# Reading the interface of a nanobody against a uracil-DNA glycosylase

The target is a bacterial type-4 uracil-DNA glycosylase, an enzyme that removes uracil from DNA. The site is largely helical, with neighboring loops and strand residues, and mixes charged and hydrophobic side chains.

Target sequence: MYTREELMEIVSERVKKCTACPLHLNRTNVVVGEGNLDTRIVFVGEGPGEEEDKTGRPFVGRAGMLLTELLRESGIRREDVYICNVVKCRPPNNRTPTPEEQAACGHFLLAQIEIINPDVIVALGATALSFFVDGKKVSITKVRGNPIDWLGGKKVIPTFHPSYLLRNRSNELRRIVLEDIEKAKSFIKKEG

Starting nanobody: QVKLQESGGGLVQPGGSLRLSCASSVPNVKFLYLGWYRQAPGKQRELVAGILDAEITFYADSVKGRFTISRDDAKNTVFLQMNSLTTEDTAVYYCNAFRTSGGGLAQYWGQGTQVTVSS

Residues are numbered sequentially along each chain, without an antibody numbering scheme. All structures here are modeled, so every effect on binding is a prediction. Each variant changes the nanobody and is compared with the current lead, initially the starting design.

## E55D

What happens when this CDR2 acid is shortened by one carbon?

Prediction: The change is disfavored by the calculation. E55 forms a salt bridge with target R14, whereas the variant has no reliable pose. Aspartate keeps the charge, so reach probably matters too.

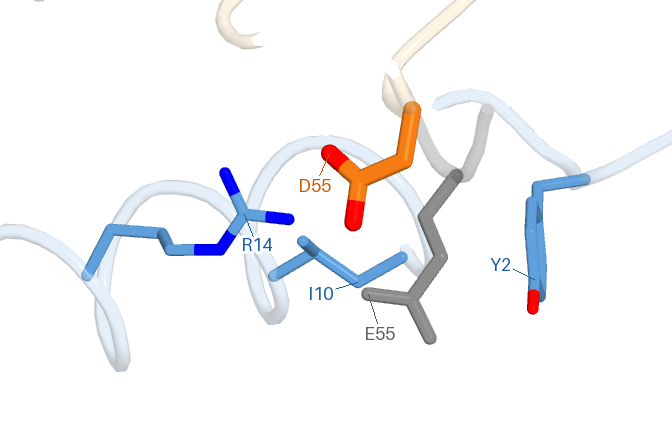
E55D is overlaid on the lead's pose near target Y2, I10 and R14, with the old side chain gray, the new one orange and target residues blue. Dashes in these pictures mark polar contacts in a single prediction; only those that persist from model to model count as bonds in the text.

## D53N and L105T

How does a neutral amide in CDR2 fare alongside a small polar residue in CDR3?

Prediction: The calculation strongly disfavors the pair. In the lead, D53 also forms a salt bridge with target R14, and L105 rests against target A103, G106 and F131. The variant cannot be placed confidently. Lost charge, reduced packing or both could be responsible.

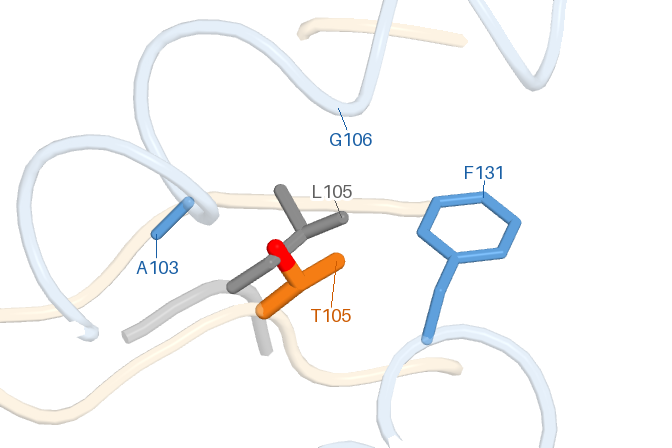
L105T is shown with target A103, G106 and F131.

## E55T and Y59V

What if two CDR2 positions take short, branched side chains?

Prediction: This variant is heavily disfavored, and its placement is uncertain. Threonine cannot reproduce the salt bridge from E55 to target R14, and valine offers less surface than Y59, which lies against target M1. Their effects cannot be separated.

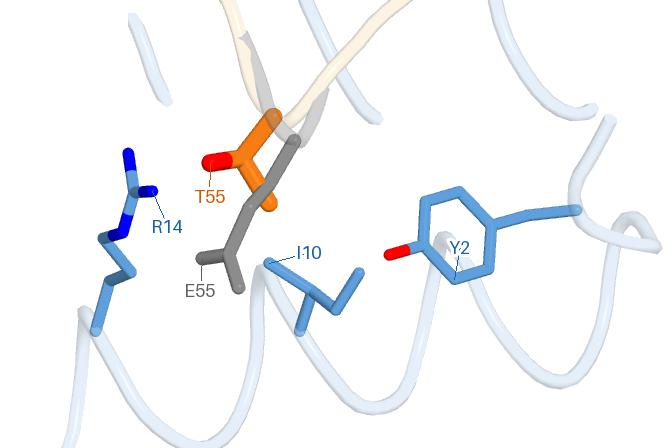
E55T is shown near target Y2, I10 and R14.

## F58Y and G103R

Can the interface take an extra hydroxyl in CDR2 and an arginine in CDR3?

Prediction: Together they are strongly disfavored by the calculation. F58 packs against target A111, E114 and I115, while G103 makes a backbone hydrogen bond with target E100. No dependable pose emerges. Arginine may restrict a loop that needs glycine, but the pair does not isolate that effect.

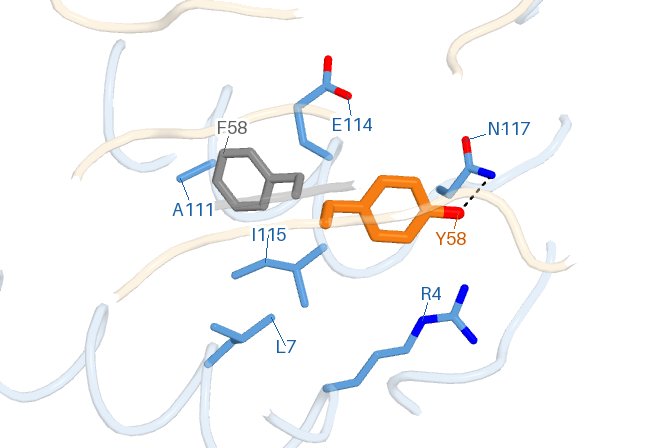
F58Y is shown among target L7, A111, E114 and I115.

## Q107F

What does an aromatic ring do in place of this CDR3 amide?

Prediction: The calculation sees little difference, and the lead stays. The hydrogen bond from Q107 to target D134 gives way to packing against target L110 and L151, and nanobody F98 gains contact with target H107. The polar loss and nonpolar gain appear to balance.

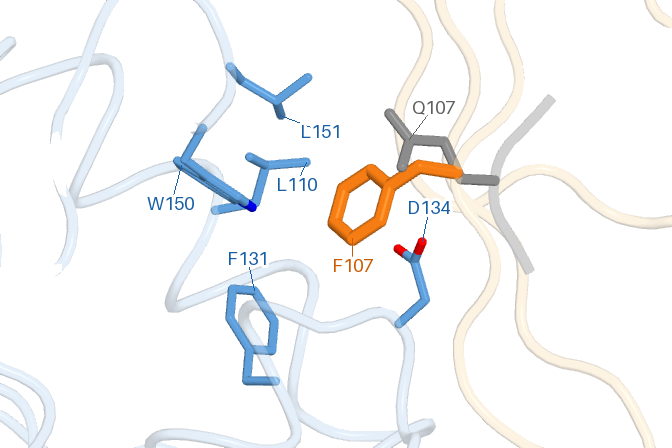
Q107F is shown with target L110, F131, D134 and L151.

## D53N and Y59F

How do two conservative CDR2 changes fare, one removing a charge and one a hydroxyl?

Prediction: They are disfavored by a wide margin, with no trustworthy pose. Phenylalanine retains the ring of Y59, the residue touching target M1, but asparagine gives up the salt bridge to target R14. D53N is the likelier cause, though it is never tested alone.

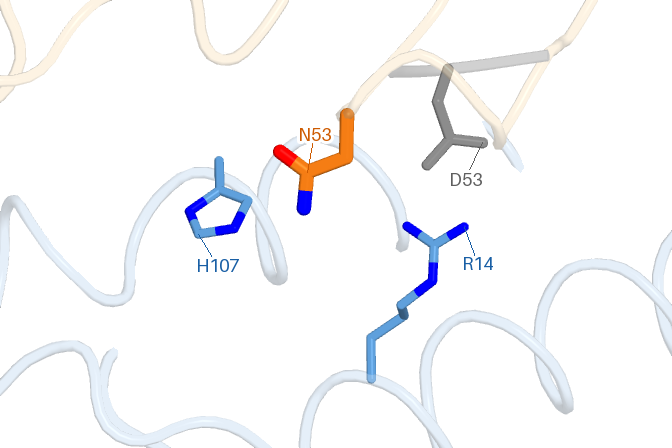
D53N is overlaid on the lead's pose beside target R14 and H107.

## E55G and I56R

What follows when neighboring CDR2 residues become glycine and arginine?

Prediction: The calculation strongly disfavors this combination and finds no convincing placement. Glycine removes an acidic partner of target R14. Arginine puts positive charge where I56 packs against target I10 and R14, so repulsion may compound the loss.

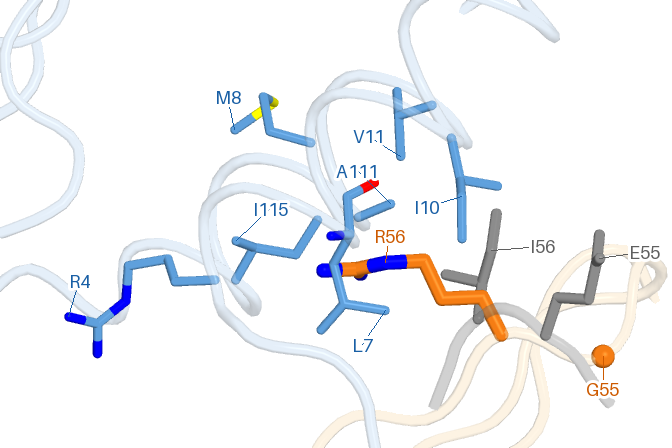
I56R and E55G are overlaid on the lead's pose near target L7, I10 and V11.

## G103D

Is there room for an acid at this CDR3 glycine?

Prediction: Aspartate is disfavored here. The lead's backbone hydrogen bond to target E100 cannot be confirmed, because the variant's pose is unreliable. Charge repulsion is possible, but both variants replacing G103 fall behind despite opposite charges, which suggests a need for glycine's small size or flexibility.

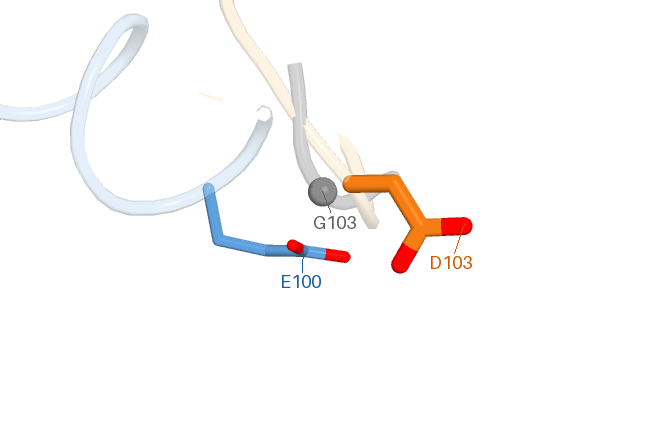
G103D is overlaid on the lead's pose next to target E100.

## Y33K and Q107N

What comes of a lysine in CDR1 and a shorter amide in CDR3?

Prediction: The calculation is roughly indifferent, so neither change is kept. Like Y33, K33 packs against target L110 and E114, and it adds a salt bridge to E114. N107 loses the hydrogen bond to target D134 and only grazes target L151. These effects may cancel.

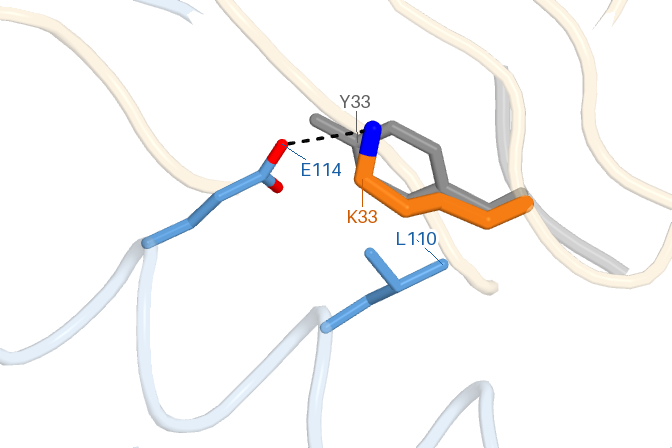
Y33K is shown with target L110 and E114.

## L52E and G104D

How does the design respond to an added acid in both CDR2 and CDR3?

Prediction: The pair is sharply disfavored by the calculation. L52 lies against target H107, and G104 just brushes target A103. The variant has no credible pose. Burying charge at position 52 or stiffening the loop at 104 could each be costly.

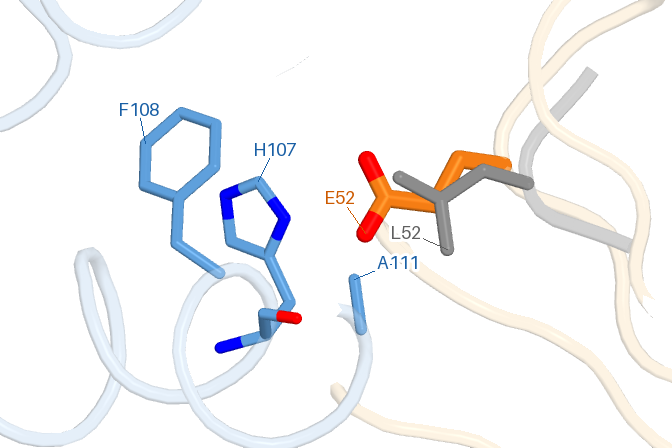
L52E is shown with target H107, F108 and A111.

## I56L and L105H

What if a CDR2 side chain moves its branch point while CDR3 gains a histidine?

Prediction: The calculation favors this variant, which becomes the current lead. Where I56 touches target I10 and R14, L56 meets target L7, I10 and V11, a hydrophobic patch well suited to leucine. H105 keeps contact with target A103 and F131 but loses G106. The new leucine packing is a plausible explanation, though neither change is isolated.

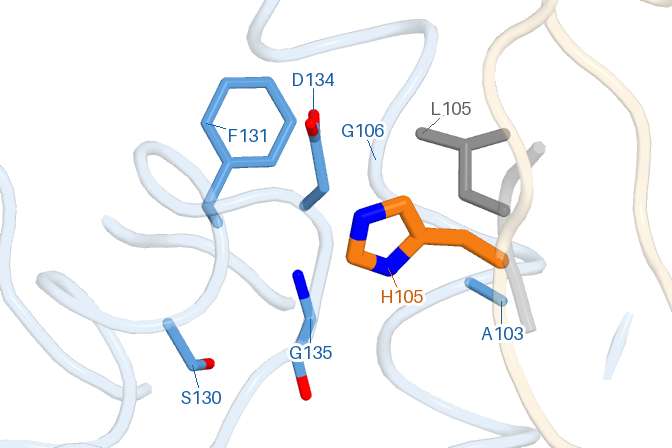
L105H is shown with target A103, G106 and F131.

## A54G

Does removing a single methyl group from CDR2 matter?

Prediction: The change is favored and joins the current lead. Neither residue touches the target consistently, yet the pose shifts. Nanobody L52 gains target F108, L56 trades target V11 for Y2, and F98 gains target G106, while F58 loses target E114 and I115. Glycine may let the loop settle differently, an indirect effect that local contacts cannot explain.

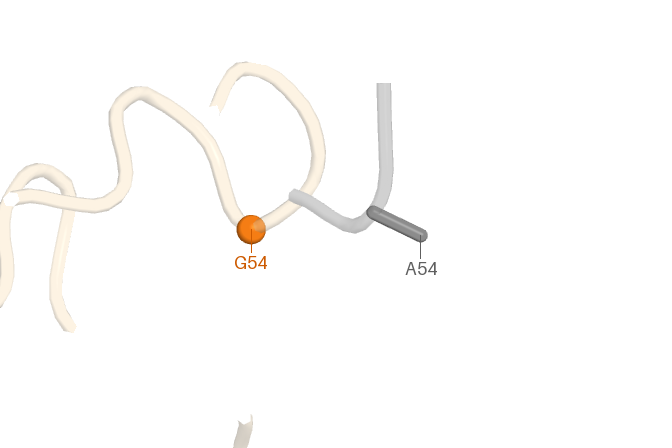
A54G is shown with the old binder overlaid on the new pose, with no target residue near enough to draw.

## T100A and Q107F

How do a smaller residue and an aromatic one work together in CDR3?

Prediction: This pairing is disfavored by the calculation. T100 barely reaches target A104, whereas A100 packs against A103 and A104. Q107 now only skims target L110 and D134, while F107 packs against L110 and F131. Elsewhere, nanobody L56 loses target Y2. That loss may contribute, but the contacts do not clearly explain the result.

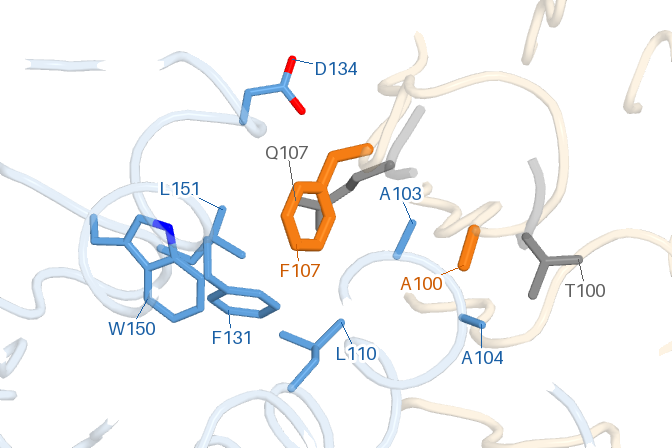
Q107F and T100A are shown with target A103, A104, L110 and F131.

## D53P and Q107G

What happens with a proline in CDR2 and a glycine in CDR3?

Prediction: The variant is strongly disfavored, and its pose is undetermined. Proline removes the salt bridge and packing between D53 and target R14, and it constrains the backbone. Q107 has only glancing contacts with target L110 and D134, so suspicion falls mainly on D53P.

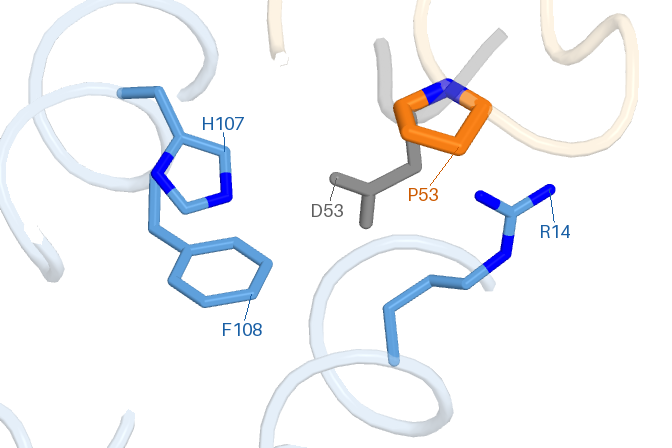
D53P is overlaid on the lead's pose near target R14, H107 and F108.

## F98Y and T100A

What if CDR3 gains a hydroxyl at one position and loses one at another?

Prediction: Favored by the calculation, both changes enter the current lead. F98 packs against target G106, H107 and L110. Y98 packs against A103, G106 and H107 and hydrogen-bonds to the backbone of A103 and G106. A100 again fits against target A103 and A104, which T100 hardly touches. Since T100A also appears in a disfavored pair, the tyrosine's polar anchoring is the more likely source of the gain.

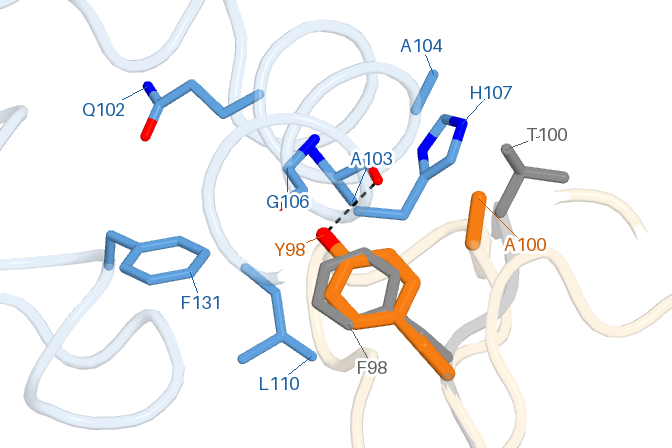
F98Y and T100A are shown with target A103, A104, G106 and H107.

## L32Q and F58Y

How does a CDR1 glutamine combine with a CDR2 tyrosine?

Prediction: The calculation favors the combination, making it the current lead. Q32 keeps the contact that L32 has with target H107. Y58 retains packing on target L7 and A111, recovers E114 and I115, and hydrogen-bonds to E114. Nanobody Y33 gains packing and a hydrogen bond with E114, and D53 gains packing on target R14.

The network around E114 plausibly explains the gain, though L32Q may contribute. The earlier setback with F58Y may therefore reflect its partner G103R or the different starting pose.

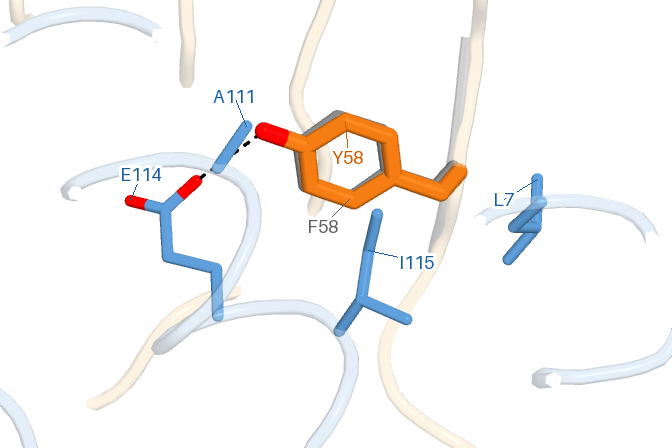
F58Y is shown with target L7, A111, E114 and I115.

## L56K

Can lysine stand in for this CDR2 leucine?

Prediction: It is strongly disfavored by the calculation, and the lead stays. L56 nestles against target Y2, L7 and I10, whereas the variant has no dependable pose. As with arginine here, a positive charge seems poorly suited to a hydrophobic patch near target R14.

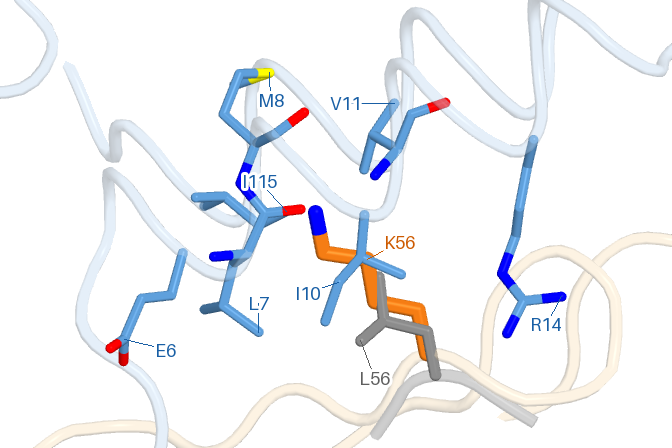
L56K is overlaid on the lead's pose near target L7, I10, V11 and R14.

## What this target wants from a binder

The best design carries L32Q, A54G, I56L, F58Y, F98Y, T100A and L105H. The calculation strongly favors it over the start and models its interface confidently.

Final nanobody: QVKLQESGGGLVQPGGSLRLSCASSVPNVKFQYLGWYRQAPGKQRELVAGILDGELTYYADSVKGRFTISRDDAKNTVFLQMNSLTTEDTAVYYCNAYRASGGGHAQYWGQGTQVTVSS

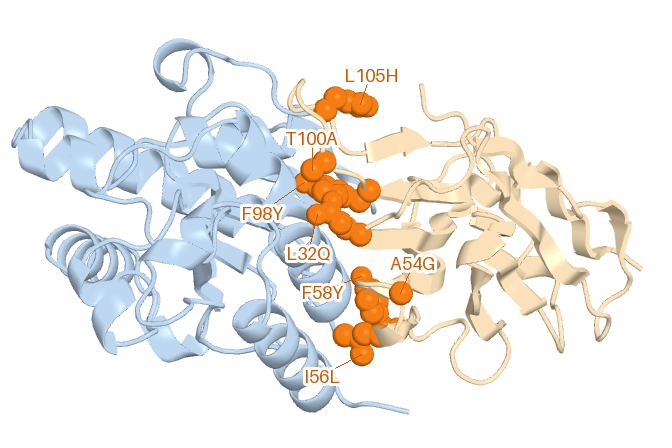
The final complex shows the target in pale blue, the nanobody in pale orange and side chains that differ from the start as orange spheres.

In CDR2, the predictions favor acids near target R14. E55 makes the final salt bridge, and D53 packs alongside. They also favor leucine at 52 against target H107, F108 and A111, flexible glycine at 54, and leucine at 56 against target Y2, L7 and I10.

Tyrosines suit places where packing and hydrogen bonding coincide. Nanobody Y33, Y58 and framework Y37 converge on target E114, while Y98 reaches the backbone of target A103 and G106, with small A100 packing nearby. The framework adds W109 against target L151 and a backbone hydrogen bond from R45 to target G152. Position 107 seems comparatively tolerant, and H105 has no clear final contact.

The predictions argue against shortening E55, replacing G103 with a charged residue or putting positive charge at 56. On evidence from paired changes only, they also argue against removing the acid at 53 or adding acids at 52 and 104.